Biochemist: What surface does this minibinder cover?

Structural biologist: A mostly helical patch on a hemerythrin-like domain-containing protein from Pseudomonadota. Every structure and binding effect here is computed, not measured.

Biochemist: The target sequence is: MADLIEWQSHLNLGIAPLDYQHRELAGMLNLLGNALADPGHDHAELLQRIHRHARAHFLYEEKLMLSIGFRDSVGHQREHTMLLAELTSLTRAVVAGQAPLDHEFMSSLRHWFLAHLVTSDREFAACYLLANPVDDTAPEH

The 82-residue starting binder is: SKELIYLINRFLKYFNRIIRRYKLILKFYEQAKNSGDGEDKEELIKIILKLIKNIVEEIEDIKEISKEIKEVVKEEIKKEKQ

The two are predicted to dock like this:
Amino acid sequence: MADLIEWQSHLNLGIAPLDYQHRELAGMLNLLGNALADPGHDHAELLQRIHRHARAHFLYEEKLMLSIGFRDSVGHQREHTMLLAELTSLTRAVVAGQAPLDHEFMSSLRHWFLAHLVTSDREFAACYLLANPVDDTAPEH
Amino acid sequence: SKELIYLINRFLKYFNRIIRRYKLILKFYEQAKNSGDGEDKEELIKIILKLIKNIVEEIEDIKEISKEIKEVVKEEIKKEKQ
């Protein structure tokens, strides 16, 4: 079965810690998707790991936003709150046996991950890179 | 008008965000009502309160967009009478 999220270079923001965290989260989603056929796997534990990673990742993003005085940091924080609440709702439904952990559920998680990354995170990254110009190639600066 | 359609579209986008939060609140509220005391009920309430706070803040954004819409409509009526 192909991975739920095939990482491609256009998904990188150009901010190494964020790119690493995004790849880790994609890897966890792929692990969950590959574990669907394994009834011995603790799917609830994987979902809770994904939630903890997403929460830590969003807090890290918010710290970077504050470090540059990002103008739309409040709107971004509201987005993170909504995305975490959506993930909590999906997780609770699976744990309570009210929704199956199946390919349609995994498609919802894929959409959840990619929608935030390709819209809100790219907007922030563009501002961050402008505020933190990359190239210090001069002999001393 | 082109400007009016743009502003209405912005209004609808903000309103859709509020609808998304409202639907989450309803789900968590039903879970909190059915939850036994000390079973994450406090965590559900914390999530609900964060979502309510966000809705209140987004309502302020909608109020500003609504003011812009009213001004554009007012100007368009003025032009038609001239």

In round one, binder R20 and R21, on helix 1, both touch target M82. R20 also pairs with target E86, and R21 hydrogen-bonds to target R78's backbone. What's R20→L/R21→E likely to do to binding?

Structural biologist: Likely diminish it greatly. No reliable placement emerges. Losing a salt bridge and putting an acid near target E79 could both contribute.

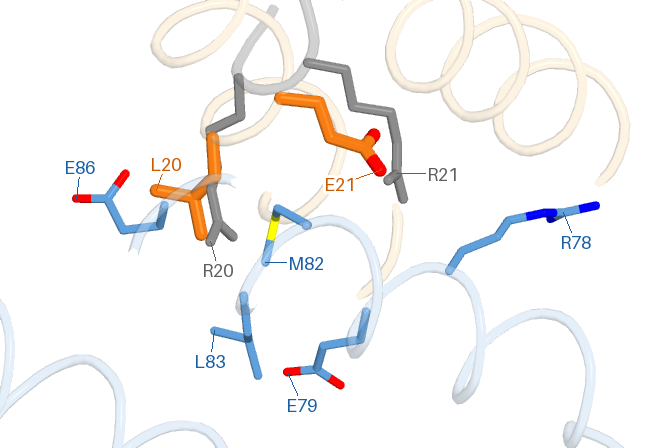
R20→L/R21→E near target R78, M82 and E86, with old side chains gray, new ones orange and target residues blue. In every panel, a dashed line is a polar contact in that particular model; the discussion ignores those that don't recur across predictions.

Biochemist: Binder R20 pairs with target E86; on helix 2, K50 grazes target T81, while E57 and E58 lie against target R78. R20→N/K50→D/E57→Y/E58→D: good idea or bad idea?

Structural biologist: Bad idea; predicted binding drops sharply, and the pose is uncertain. Removing the salt bridges of R20 and E57 may be responsible.

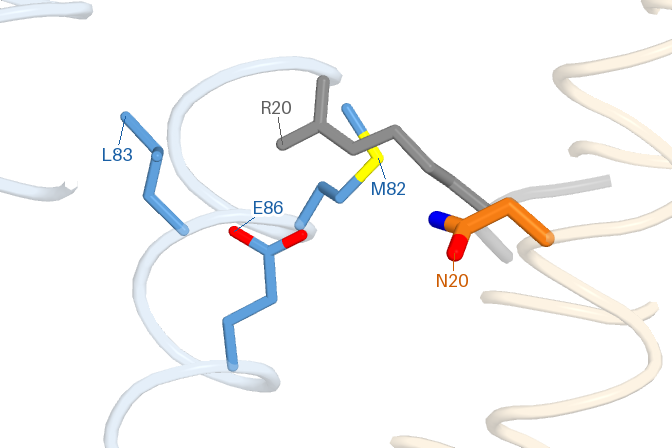
R20→N overlaid on the earlier pose, near target M82 and E86.

Biochemist: Binder N16 has no lasting target contact. Is N16→V harmful or helpful?

Structural biologist: Helpful, the prediction says, so this becomes the current lead. Valine makes no lasting contact either, leaving the gain unexplained.

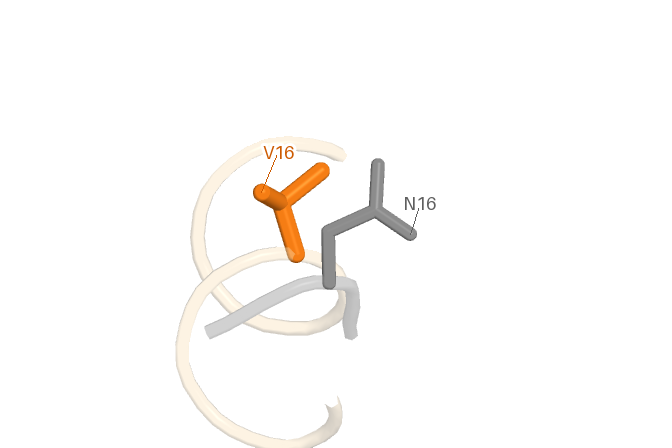
N16→V, with no target residue close enough to draw.

Biochemist: Binder E58 rests against target R78, and binder V73 is off the interface. What's E58→D/V73→I likely to do to binding?

Structural biologist: Likely diminish it. Binder D58 and R17 gain salt bridges to target R78 and E79, respectively, but binder R21 now sits near R78's like charge. That repulsion might outweigh the gains.

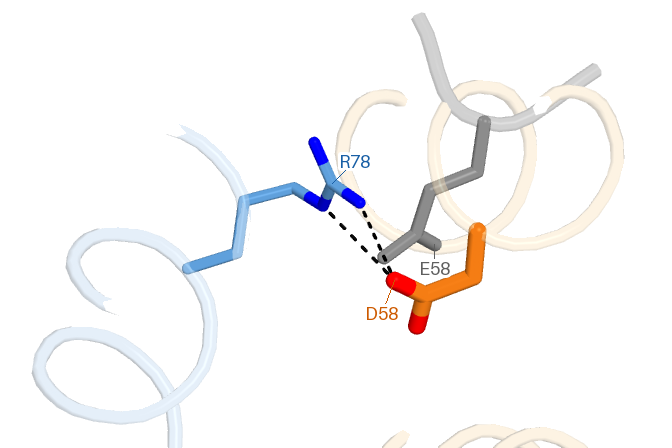
E58→D beside target R78.

Biochemist: Binder R10 has no regular partner, while R21 touches target R78 and M82. R10→L/R21→M: good idea or bad?

Structural biologist: Good idea; predicted affinity rises greatly, and both mutations join the current lead. L10 settles against target D72, and M21 against target M82. Binder E3 and Y6 now reach target R71, and K13 pairs with target E123. Shedding two positive charges may let helix 1 lie closer to the target's arginines, though neither mutation can be credited separately.

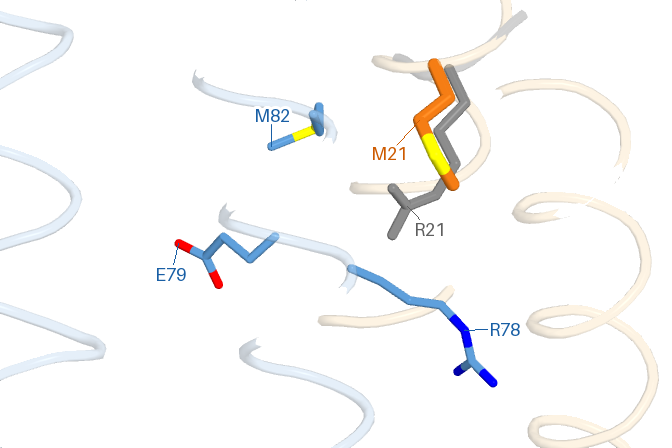
R21→M near target R78, E79 and M82.

Biochemist: Binder I19 makes no steady contact, and N34 just brushes target Q98. Is I19→K/N34→Q harmful or helpful?

Structural biologist: Neither, by prediction, so the current lead stays. The longer Q34 hydrogen-bonds to Q98, but a peripheral bond competing with water may be worth little.

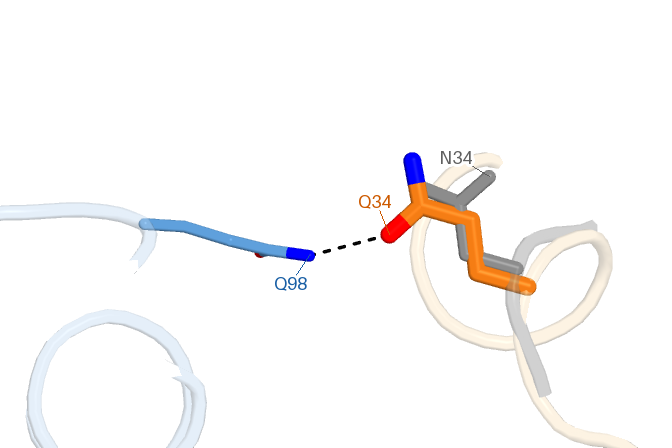
N34→Q beside target Q98.

Biochemist: Binder R17 touches target G75, R78 and M82 and pairs with target E79; binder E58 pairs with R78. What's R17→E/E58→R likely to do to binding?

Structural biologist: Likely diminish it severely, with no dependable pose. Both reversals would turn an attraction into a repulsion.

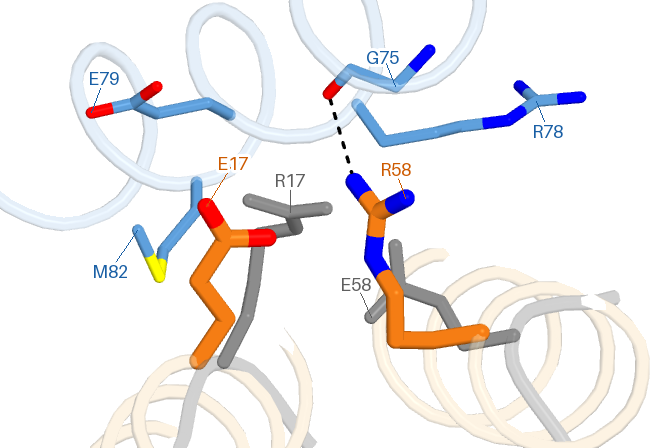
R17→E/E58→R near target G75, R78, E79 and M82.

Biochemist: Binder V73 has no target partner. V73→I alone: good idea or bad?

Structural biologist: Neither, really. Modelled binding holds steady, and isoleucine, also without a partner, isn't kept. That points toward E58→D in the earlier loss, although the background differed.

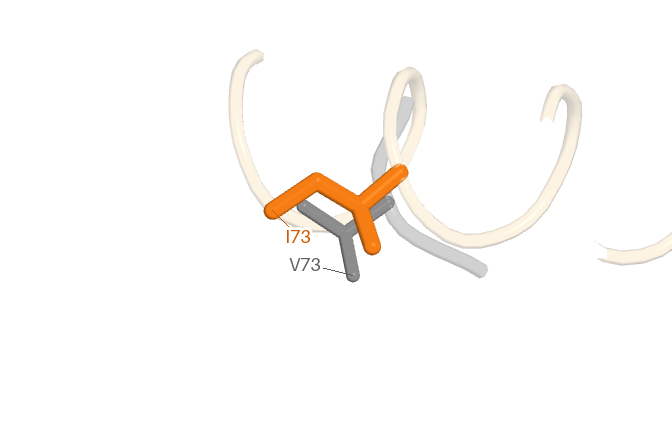
V73→I, with no target residue nearby.

Biochemist: Binder Y6 leans on target R71, and L44 on target R92. Is Y6→R/L44→V harmful or helpful?

Structural biologist: Neither, as computed, and neither is kept. R6 faces R71's like charge, V44 hardly reaches R92, and binder E3 and L10 lose their contacts. Those contacts may be dispensable.

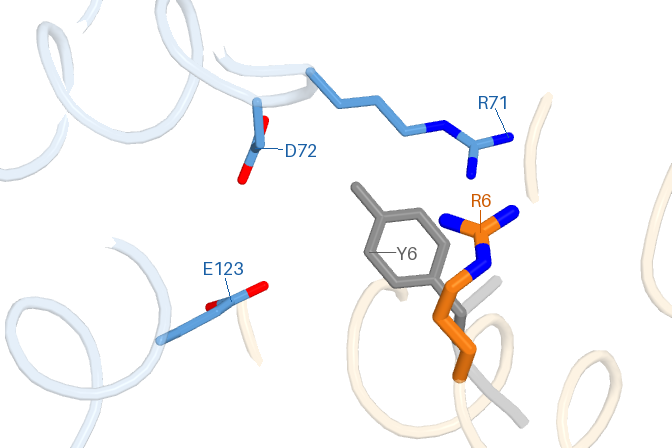
Y6→R near target R71, D72 and E123.

Biochemist: Binder K13 bridges target D72 and E123, R17 pairs with target E79, F28 covers target A85, T88 and S89, and K50 touches target T81. What's K13→E/R17→H/F28→W/K50→M likely to do to binding?

Structural biologist: Likely diminish it greatly. The binder has no convincing placement. Glutamate would face two acids, and mostly neutral histidine replaces arginine poorly, though tryptophan's bulk could also matter.

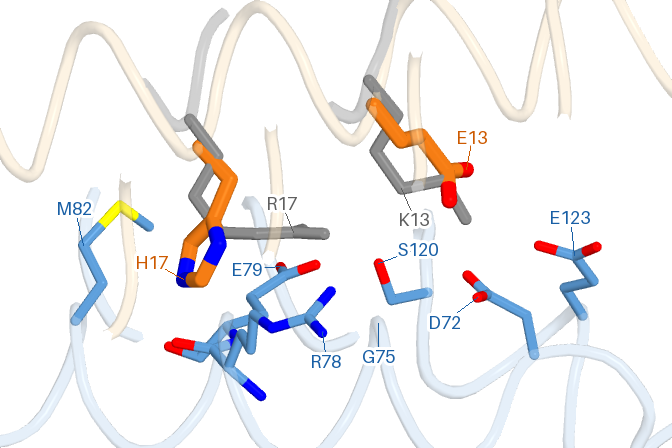
K13→E/R17→H overlaid on the earlier pose, near target D72, E79 and E123.

Biochemist: Binder L24 and F28 cover the target helix between M82 and S89. L24→E/F28→E: good idea or bad?

Structural biologist: Bad idea; expected binding plunges, and no clear pose remains. Covering target A85 probably needs nonpolar side chains, and target E86 would repel an acid.

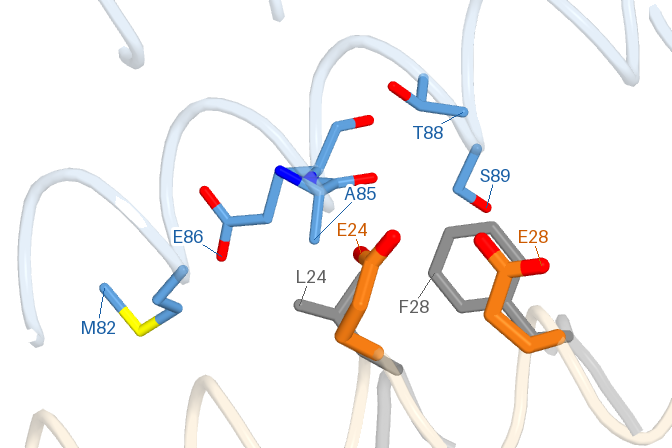
L24→E/F28→E overlaid on the earlier pose, near target A85, E86 and S89.

Biochemist: Binder D40 forms a salt bridge with target R92. Is D40→Y harmful or helpful?

Structural biologist: Very harmful, the prediction suggests. Tyrosine lies against target R92, A93 and Q98, but the salt bridge goes, as does binder R20's with target E86. Extra packing seemingly cannot replace that charge pairing.

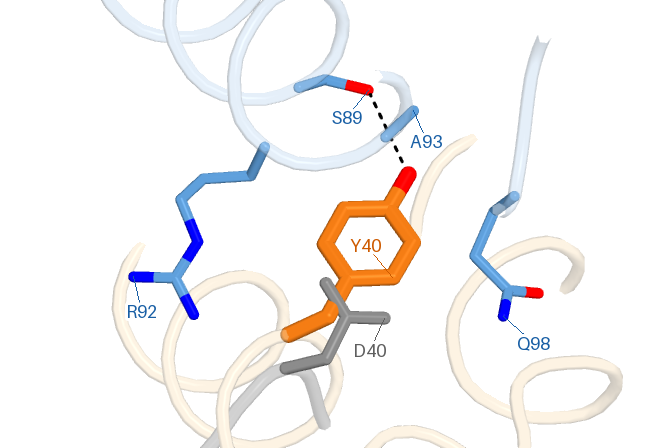
D40→Y near target R92, A93 and Q98, with the old binder overlaid on the new pose.

Biochemist: Binder Y14 hydrogen-bonds to target D72 and G75. What's Y14→R likely to do to binding?

Structural biologist: Likely nothing, so tyrosine stays. Arginine pairs with D72 but approaches target R78, and binder R17 loses its bond to G75. These effects may cancel.

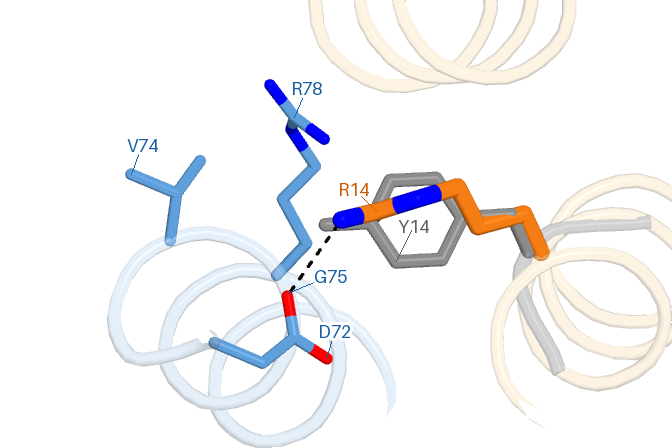
Y14→R near target D72, G75 and R78.

Biochemist: Binder E3, K13, R17 and R20 pair with target R71, D72, E79 and E86, respectively. E3→G/K13→A/R17→A/R20→H: good idea or bad?

Structural biologist: Bad idea; computed binding falls steeply. The binder shifts, with A13 on target A115 and A17 on target V118 and T119. Together, those salt bridges probably position helix 1.

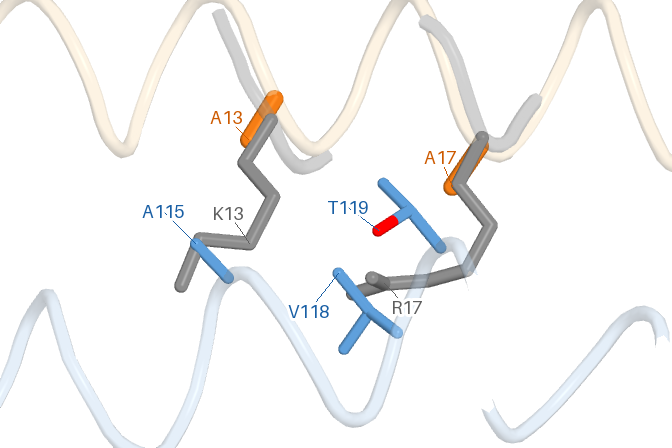
K13→A/R17→A near target A115, V118 and T119, with the old binder overlaid on the new pose.

Biochemist: On helix 2, binder L44 touches target R92 and E58 pairs with target R78, while I52 and S66 lack partners. Is L44→I/I52→Q/E58→D/S66→I harmful or helpful?

Structural biologist: Helpful, as modelled; all four enter the current lead. I44 and D58 keep those partners, binder Q31 hydrogen-bonds to target S89, and binder L51 meets target A85. The helices may seat better, but no single mutation earns the credit, and E58→D earlier accompanied a loss.

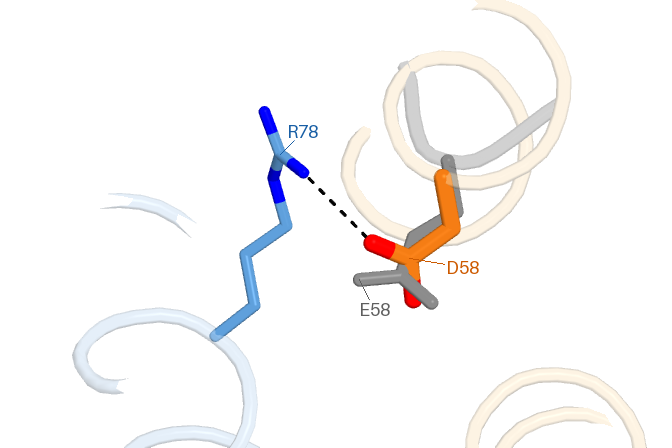
E58→D beside target R78.

Biochemist: Binder K13 pairs with target D72 and E123, F28 covers target A85 and T88, I47 skims those two, and D61 pairs with target R78. What's K13→R/F28→L/I47→N/D61→N likely to do to binding?

Structural biologist: Likely diminish it greatly, leaving no trustworthy pose. Position 13 stays positive, so reduced nonpolar cover and the lost acid seem likelier causes.

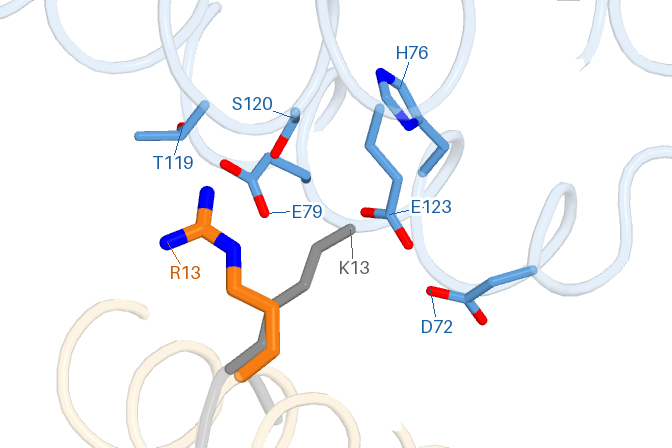
K13→R overlaid on the earlier pose, near target D72 and E123.

Biochemist: Binder Y14 hydrogen-bonds to target D72, and I47 grazes target A85. Y14→E/I47→M: good idea or bad?

Structural biologist: Bad idea; predicted binding drops sharply. M47 rests on A85, but E14 confronts D72, and binder E3 and L10 lose their contacts. Repulsion between the acids plausibly loosens that end of helix 1.

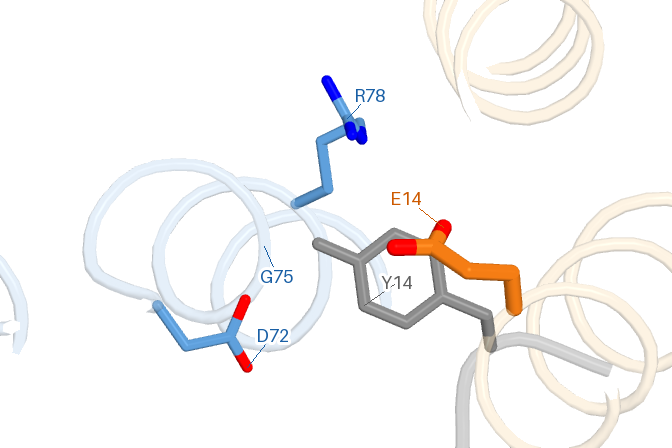
Y14→E near target D72, G75 and R78.

Biochemist: In the current lead, binder Y14 still touches target D72 and G75. Is Y14→R harmful or helpful here?

Structural biologist: Neither, the prediction says again, so it isn't kept. Pairing with D72 may be offset by repulsion from target R78.

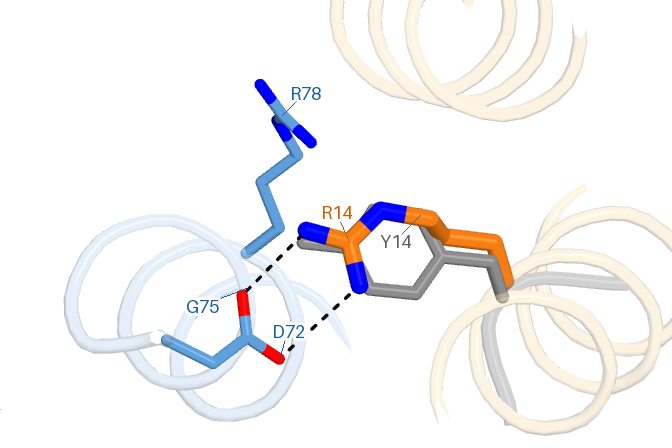
Y14→R beside target D72, G75 and R78.

Biochemist: Which design comes out best?

Structural biologist: The one carrying R10→L/N16→V/R21→M/L44→I/I52→Q/E58→D/S66→I, with a confidently modelled interface and far better predicted binding than the start: SKELIYLINLFLKYFVRIIRMYKLILKFYEQAKNSGDGEDKEEIIKIILKLQKNIVEDIEDIKEIIKEIKEVVKEEIKKEKQ

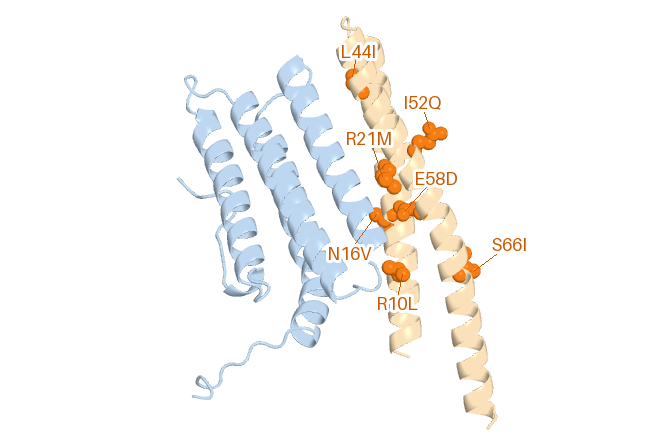
The final complex, target pale blue and binder pale orange, with mutated side chains as orange spheres.

Biochemist: So what does this target want from a binder?

Structural biologist: The predictions favor a nonpolar center surrounded by matched charges. Binder M21, L24, F28 and L51 cover the target helix from M82 to S89. On helix 1, positive side chains at 13, 17 and 20 meet target D72, E123, E79 and E86, while position 14 accepts tyrosine or arginine. On helix 2, acids at 57, 58 and 61 surround target R78, and D40 holds target R92.

They disfavor acids at binder positions 13, 14, 17, 24 and 28, stripping helix 1 of its salt bridges, and trading D40's charge for an aromatic ring. Only that last warning rests on an isolated mutation; the others are inferred from combinations.